Scientist: The target is an LprI family lysozyme inhibitor from Aliarcobacter, with this sequence: MNRNILILGFTFLIATSSYALDCENAMDTYSLKECAKIDYDKADKKLNKTYKQVMSLLDDEGKELLKKSQRAWITFRDLNAEFQSDSMRGGTGQGLIYTSILTEMTIEREKELSIKLNQ

The starting minibinder is: FDHVLRLAPRISPPRAAGVLQVLIEDLIDMYESGDIDEEEARARIDFLEFLKNVLESKNFDVEDVREELYRFKEMLGLDAEPIERFLEKLERRQ

A model of the two together, with the target as the first chain:
């Protein structure tokens, strides 16, 4: 005799979904910034996973070359994202563009490193 | 400005339209504060508004969009490759 519990549960699910971040339909500034960060974090985690996998395949000399190239790439990534977002300096969208460039560069770097896993 | 063409295919159309709207508002603010002149502001805003309208529309002719994007390419100094990637994404939605 608890049909009312099921109705309340359905209503509660509807209410909780209206409070959840929805990156497929995000259009307000706060949601856009959070979704951009989520996209970056996913790309960064995937790159870190691929980096560790490639490291495990290399001898000591190869490991050192990869470490050096990755450090240089990180410096370039950050400077490039800063440079390419500077045209929007001071605007609300500057950070969105900055993070988007970091994300795109990180996706492409992961693809580049992953080639070693297919050899 | 090529970057917005690279971003839009990676995310949903509503979200891409949202990003474009933030950038349009930023450009208006920059013009009003004197940071950019009218010609620069108009060219950039027209481009972003065009992209936003395409992303929000269900009825478009991909070849009409291509023609207009190549007009913006000449005006703004854009690269062809991001334009073609964007157009490929639009074609898949049809």
């Amino acid at each position: 005799m608890n049909r009312n519990i099921l109705i309340l549960g359905f209503t509660f699910l509807i209410a909780t979904s209206s409070y959840a971040l929805d990156c497929e339909n995000a259009m307000d500034t706060y949601s856009l910034k959070e979704c951009a960060k989520i996209d970056y974090d996913k790309a960064d985690k995937k790159l870190n996973k691929t980096y560790k996998q490639v490291m495990s395949l290399l001898d000591d000399e190869g490991k050192e070359l990869l470490k050096k190239s990755q450090r240089a790439w990180i410096t370039f990534r950050d400077l490039n994202a800063e440079f390419q977002s500077d045209s929007m300096r001071g605007g609300t969208g500057q950070g969105l563009i900055y993070t988007s460039i970091l994300t795109e560069m990180t996706i492409e770097r992961e693809k580049e490193l992953s080639i070693k896993l297919n050899q | 400005f090529d970057h917005v063409l690279r971003l839009a295919p990676r995310i949903s159309p509503p979200r891409a339209a949202g990003v474009l709207q933030v950038l349009i508002e930023d450009l208006i603010d920059m013009y009003e504060s004197g940071d950019i002149d009218e010609e620069e502001a108009r060219a950039r805003i027209d481009f972003l508004e065009f992209l936003k309208n395409v992303l929000e529309s269900k009825n478009f002719d991909v070849e009409d969009v291509r023609e207009e994007l190549y007009r913006f390419k000449e005006m703004l100094g854009l690269d062809a490759e991001p334009i073609e990637r964007f157009l490929e994404k639009l074609e898949r939605r049809q």

Colleague: All structures and binding changes here are computed predictions, not laboratory measurements.

Scientist: In the binder, asparagine in place of His3, serine in place of Pro14 and leucine in place of Met30 would impair recognition. True?

Colleague: True, predicted recognition is impaired, so the starting design remains the current lead. His3, in the first helix, lies against the target's Ile97, Ser100 and Ile101 and hydrogen-bonds to Ser100. The smaller asparagine keeps only Ile101. That loss may outweigh the modest gains at binder positions 14 and 15.

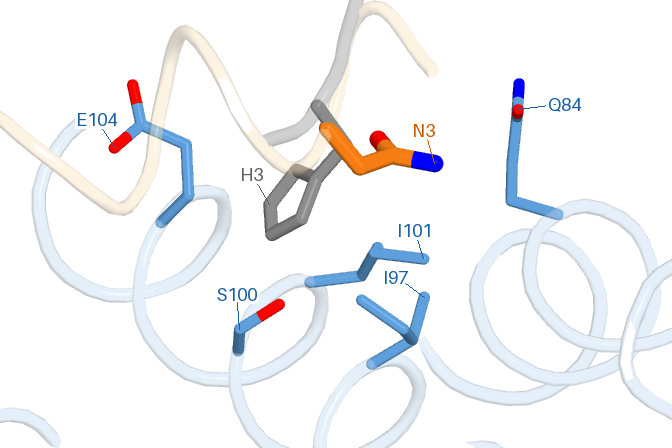
Asparagine in place of His3 near the target's Ile97, Ser100 and Ile101, with the old side chain gray, the new one orange and target residues blue. The close-ups each come from a single predicted structure, whose polar contacts are dashed; the discussion ignores those that don't recur across predictions.

Scientist: How does a variant with prolines in place of Arg10 and Leu27 stack up against the current lead?

Colleague: Far behind in predicted binding, with no reliable placement on the target. Arg10 normally hydrogen-bonds to the target's Ser100, and Leu27 rests on its Met88. Proline lacks a backbone amide hydrogen, so it may also distort the first and second helices, where these residues sit.

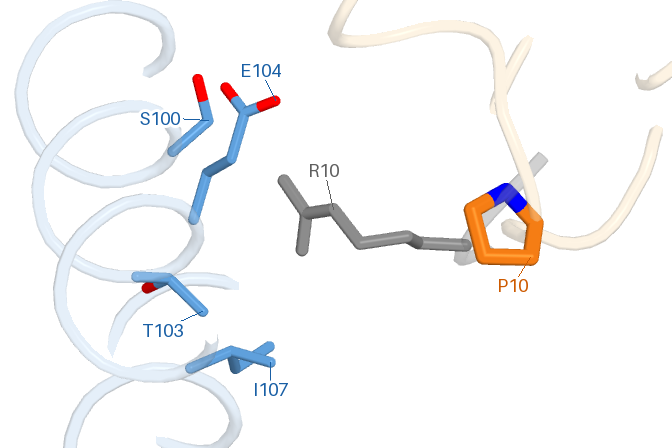
Proline in place of Arg10, with the target's Ser100, Thr103 and Glu104.

Scientist: Would you expect lysine in place of Arg6 and leucine in place of Val19 to help engagement?

Colleague: No, they should hinder it. Lys6 turns a packing contact with the target's Glu104 into a salt bridge, and Leu19 reaches its Leu96, whereas valine only grazed its Leu32. However, the binder's Arg10 loses its hydrogen bond to the target's Ser100, which might offset those gains.

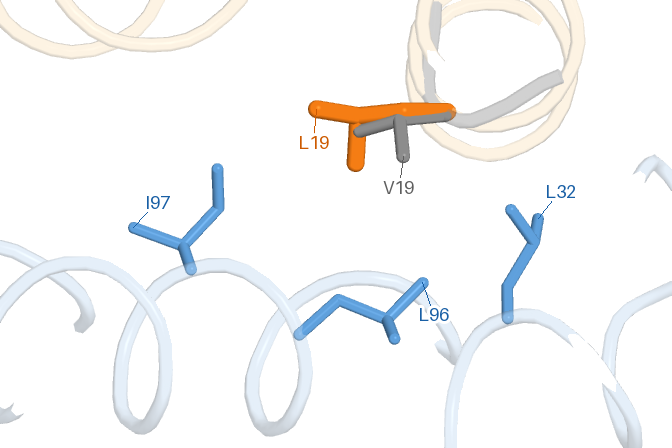
Leucine in place of Val19, with the target's Leu32, Leu96 and Ile97.

Scientist: What is the effect of asparagine in place of Asp2, glycine in place of His3 and alanine in place of Gly18?

Colleague: Negative, by prediction. Position 2 makes no lasting contact either way, and Ala18 adds packing against the target's Met27 and Leu32. But glycine gives up the histidine's contacts and may loosen the first helix. Both His3 and Arg10 lose their hydrogen bonds to the target's Ser100, a plausible cause.

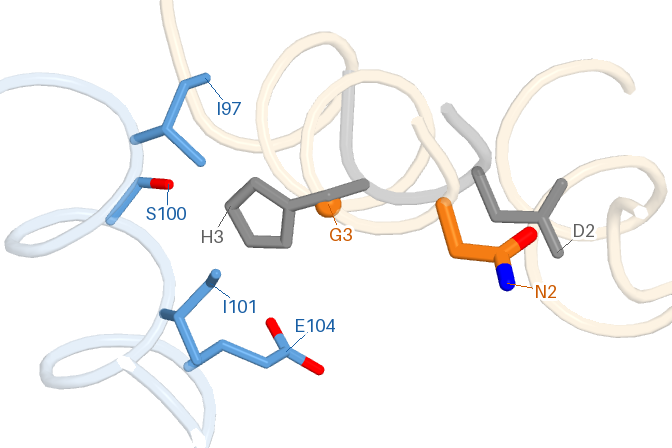
Glycine in place of His3 and asparagine in place of Asp2, with the target's Ile97, Ser100 and Ile101.

Scientist: Are threonine in place of Arg10 and alanine in place of Leu23 bad news for binding?

Colleague: Yes, very bad news in the model, which finds no convincing bound arrangement. Leu23, in the second helix, covers the target's Met88, Gly93 and Ile97. Alanine probably leaves that hydrophobic patch underfilled, while threonine lacks arginine's reach toward the target's Ser100. Either could be responsible.

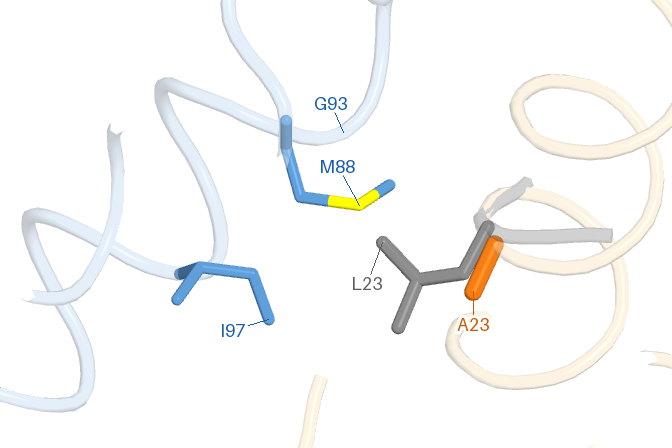
Alanine in place of Leu23, with the target's Met88, Gly93 and Ile97.

Scientist: With tyrosine in place of Asp26 and asparagine in place of Arg85, does the binder hold more tightly?

Colleague: No, far less tightly by prediction, and its position becomes uncertain. Asp26 nestles against a target loop, hydrogen-bonding to the backbone of Thr92 and Gly93. A small carboxylate suits backbone amides, and a bulky ring probably cannot substitute. Arg85 only brushes the target's Glu104, making it the less likely cause.

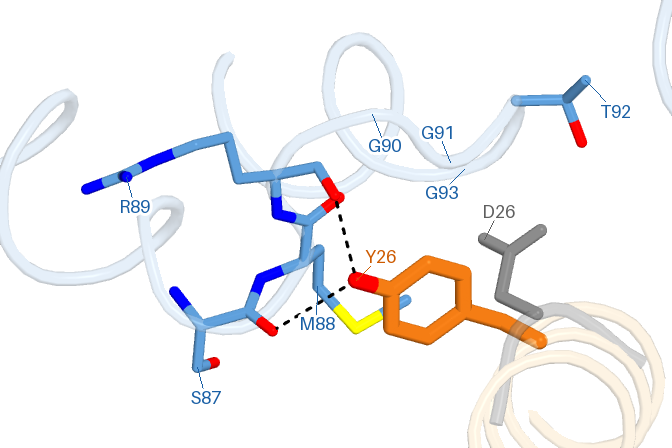
Tyrosine in place of Asp26, with the target's Met88, Gly91, Thr92 and Gly93.

Scientist: Isoleucines in place of Val22 and Leu23, plus serine in place of Met30, would impair recognition. True?

Colleague: True, modelled recognition suffers. Ile22 keeps the target's Thr92 but trades Leu96 for Thr29, Ile23 loses the target's Gly93, and Ser30 makes no lasting contact. The binder's Leu27 also leaves the target's Met88. Although Arg15 gains packing, the fit along this stretch of the second helix seems poorer.

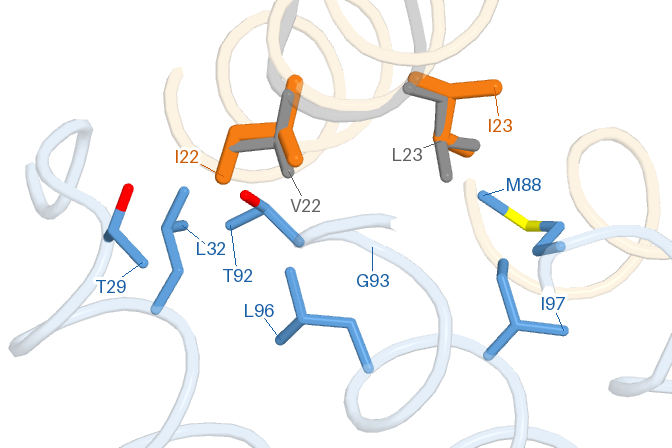
Isoleucines in place of Val22 and Leu23, with the target's Thr29, Met88, Thr92 and Ile97.

Scientist: Where do threonine in place of Arg6 and glutamate in place of Asp26 leave the binder against the current lead?

Colleague: Far behind, the prediction says. Thr6 still touches the target's Glu104, and Glu26 keeps both backbone hydrogen bonds, losing only the target's Met88. Those contacts hardly explain so large a drop. Glutamate's extra length or the missing positive charge near Glu104 might matter.

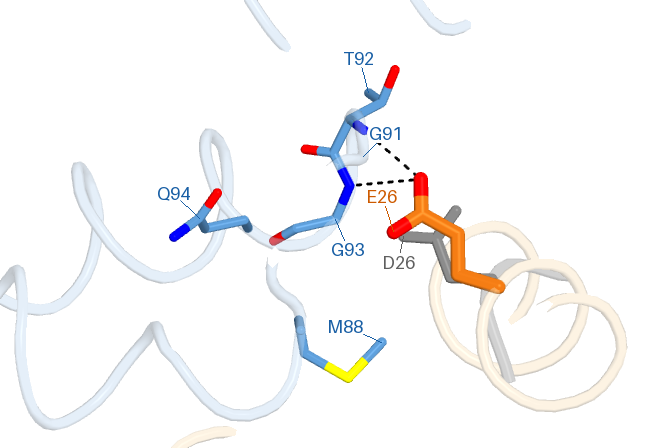
Glutamate in place of Asp26, with the target's Met88, Thr92 and Gly93.

Scientist: Should alanine in place of Pro9, tyrosine in place of Phe50 and glutamate in place of Arg71 help engagement?

Colleague: Yes, they are expected to help, and this variant becomes the current lead. None of these positions steadily touches the target, before or after. Yet the binder's Arg10 gains a salt bridge to the target's Asp39 and packing on Thr103, while Arg15 gains the target's Ala26. Removing proline may let the first helix settle beside Arg10, but no single mutation can be credited.

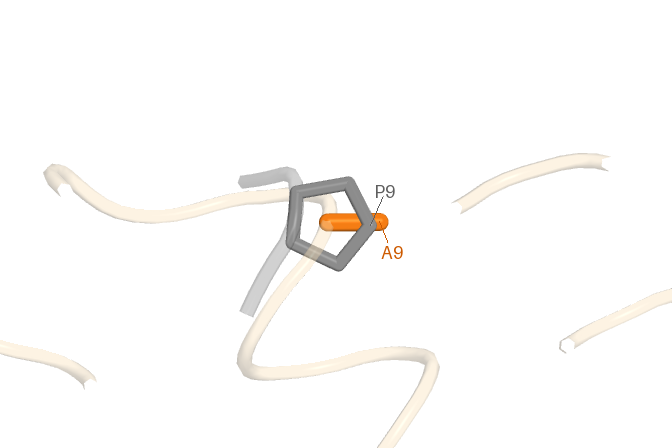
Alanine in place of Pro9, with no target residue near enough to be drawn.

Scientist: What is the effect of leucine in place of Arg6, glutamate in place of Arg10 and arginine in place of Leu27?

Colleague: Strongly negative in the prediction. Arg10 now pairs with the target's Asp39 and Glu104, which would probably repel glutamate, and Glu10 indeed makes no lasting contact. Leu6 only skims Glu104. Arg27 hydrogen-bonds to the backbone of the target's Met88 and Arg89, but the binder's Asp26 loses packing nearby.

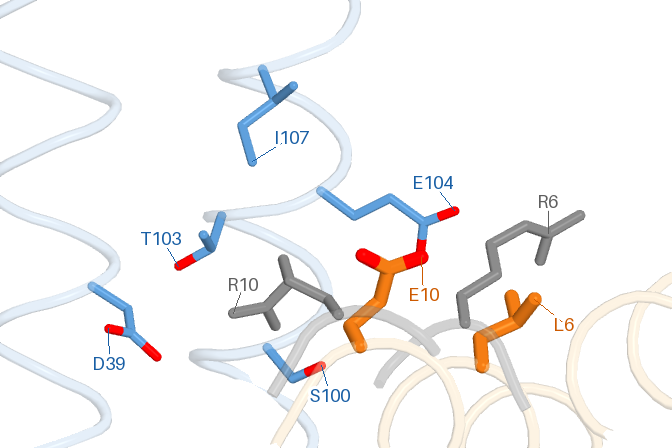
Glutamate in place of Arg10 and leucine in place of Arg6, with the target's Asp39, Ser100 and Glu104.

Scientist: Are methionine in place of Phe1 and alanine in place of Gly18 bad news?

Colleague: No, they are predicted to be good news, and both join the current lead. Position 1 has no steady contact either way. Gly18 hardly met the target's Met27 and Leu32, whereas alanine's methyl group packs against both, and alanine also favors a helix. It is the likelier contributor, though untested alone. Its earlier benefit may have been masked by the loss of His3.

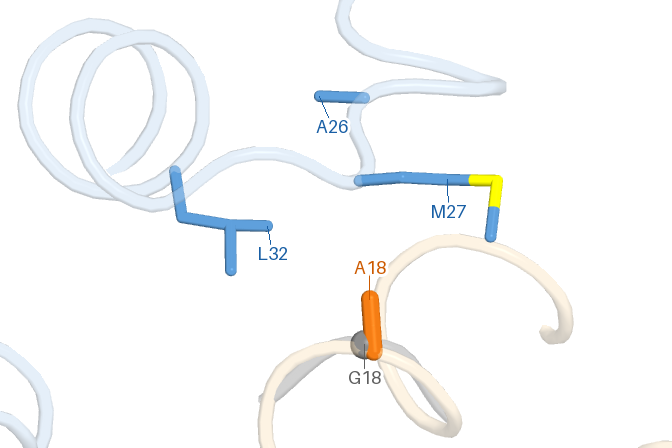
Alanine in place of Gly18, with the target's Ala26, Met27 and Leu32.

Scientist: Do valines in place of Ala18 and Leu23, with isoleucine in place of Leu27, give tighter binding?

Colleague: No, computed binding is weaker. Val18 touches the same target residues as alanine. Val23 trades the target's Gly93 and Ile97 for Met88, and Ile27 loses Met88. All three side chains branch close to the backbone, which suits a helix less well and may spoil the fit.

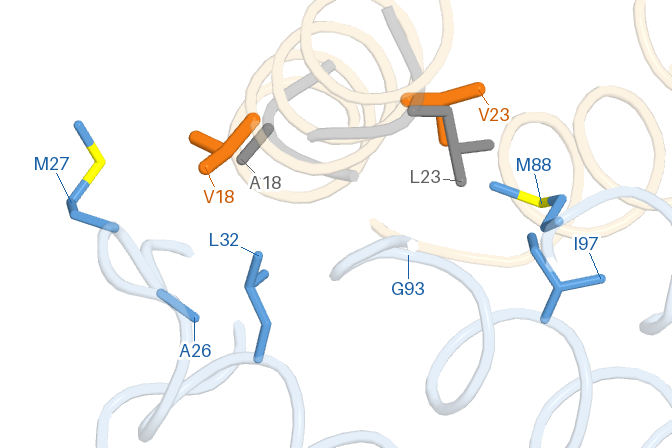
Valines in place of Ala18 and Leu23, with the target's Met27, Leu32, Met88 and Ile97.

Scientist: Methionine in place of Leu7 and lysine in place of Arg15 would impair recognition. True?

Colleague: True, and severely, according to the model. Met7 still rests on the target's Ser100. Lys15, in the second helix, keeps the salt bridge to the target's Asp39 and contact with Cys23, but loses Ala26, Leu32 and Cys35. The binder's Ser12 also releases the target's Glu24. Charge alone seems insufficient, so arginine's broad, flat tip may matter.

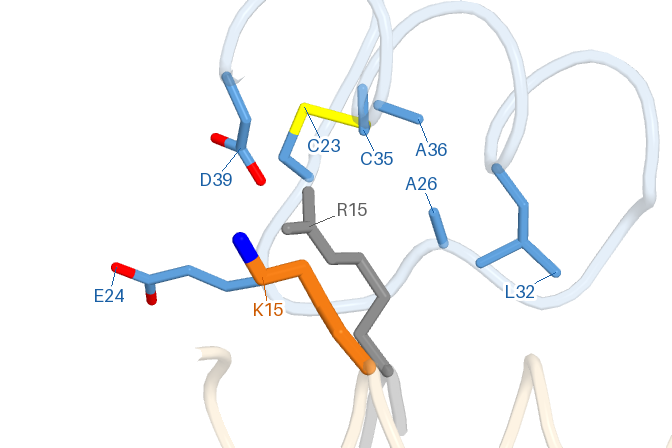
Lysine in place of Arg15, with the target's Cys23, Leu32, Cys35 and Asp39.

Scientist: How do tyrosine in place of Arg15 and glutamate in place of Leu27 compare with the current lead?

Colleague: They fall far behind in predicted binding. Tyr15 packs on the target's Leu32 and Cys35 and hydrogen-bonds to Asp39 and the Ala36 backbone, but being neutral, it forms no salt bridge. Glu27 gives up leucine's hydrophobic contact with the target's Met88. Both losses could count.

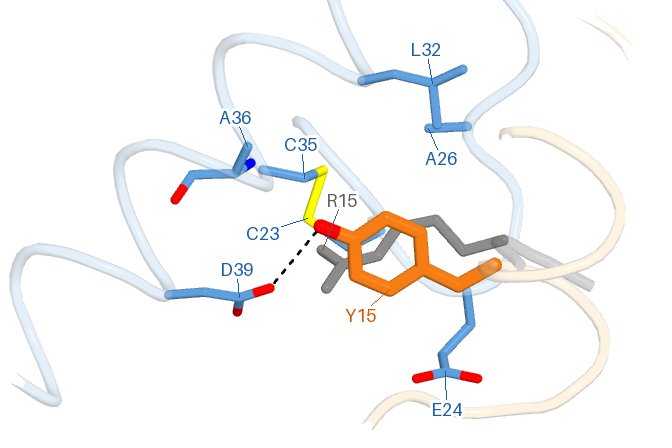
Tyrosine in place of Arg15, with the target's Leu32, Cys35, Ala36 and Asp39.

Scientist: Would you expect histidines in place of Pro14 and Asp26, with tyrosine in place of Val19, to help?

Colleague: No, they should hinder engagement greatly. Position 14 stays peripheral. His26 hydrogen-bonds to the target's Met88 backbone but loses aspartate's bonds to Thr92 and Gly93. Tyr19 moves from the target's Leu32 to Leu96 and Ile97, while the binder's Leu7 and Arg10 lose contacts with the target's Ser100. The larger rings may displace the binder.

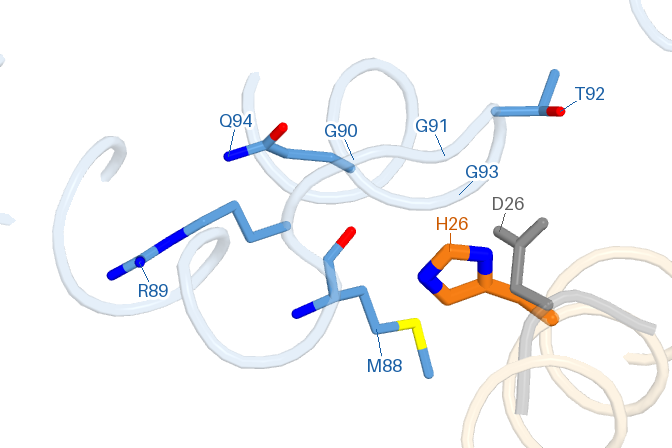
Histidine in place of Asp26, with the target's Met88, Gly91, Thr92 and Gly93.

Scientist: What do histidine in place of Arg15 and asparagine in place of Arg44 do for binding?

Colleague: Harm, and the predicted loss is large. Arg44 only grazed the target's Ser87, so position 15 is the likelier cause. Shorter and mostly uncharged, histidine makes just a hydrogen bond to the target's Cys23 backbone, losing arginine's packing and its salt bridge to Asp39.

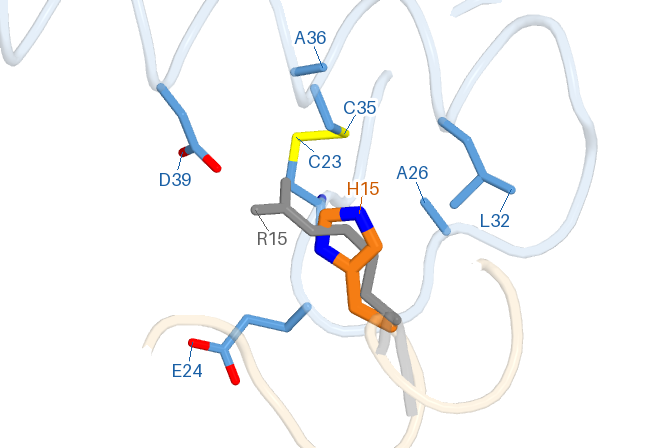
Histidine in place of Arg15, with the target's Cys23, Cys35 and Asp39.

Scientist: Is it bad news to put lysine in place of Arg6, threonine in place of Arg10 and phenylalanine in place of Val22?

Colleague: Yes, very bad news for modelled binding. Lys6 forms a salt bridge to the target's Glu104, and Phe22 keeps the target's Thr92 while adding Leu32, which the binder's Arg15 loses. Thr10 forfeits all of arginine's contacts, including its salt bridges, probably the main cost.

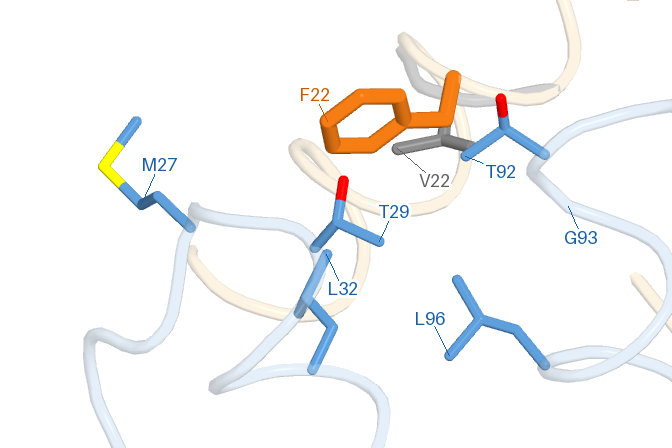
Phenylalanine in place of Val22, with the target's Leu32 and Thr92.

Scientist: Which design is best overall?

Colleague: The one carrying Met1, Ala9, Ala18, Tyr50 and Glu71. It is predicted to bind far better than the start, with a confidently modelled interface. Its sequence is: MDHVLRLAARISPPRAAAVLQVLIEDLIDMYESGDIDEEEARARIDFLEYLKNVLESKNFDVEDVREELYEFKEMLGLDAEPIERFLEKLERRQ

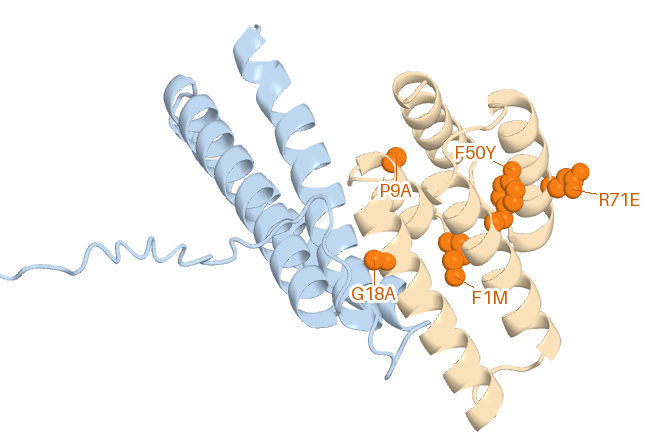
The final complex, with the target pale blue, the binder pale orange and side chains that differ from the start as orange spheres.

Scientist: What does this target want from a binder?

Colleague: The predictions favor arginines at binder positions 10 and 15. The first spans the target's Asp39, Ser100 and Glu104, and the second pairs with Asp39 while packing against Cys23, Ala26, Leu32 and Cys35. At position 26 they favor aspartate, facing the target's backbone at Thr92 and Gly93.

Along the binder's second helix, the preferred side chains are nonpolar and modest in size: alanine at 18 against the target's Met27 and Leu32, valines at 19 and 22, and leucines at 23 and 27 over the target's Ile97 and Met88. In the first helix, His3, Arg6 and Leu7 support the interface.

The models argue against replacing either key arginine or Asp26, even with like charge, and against helical prolines, bulky rings at 19 or 22, and shorter, differently branched or charged replacements for the leucines at 23 and 27. Since the mutations came in groups, each individual preference remains an inference.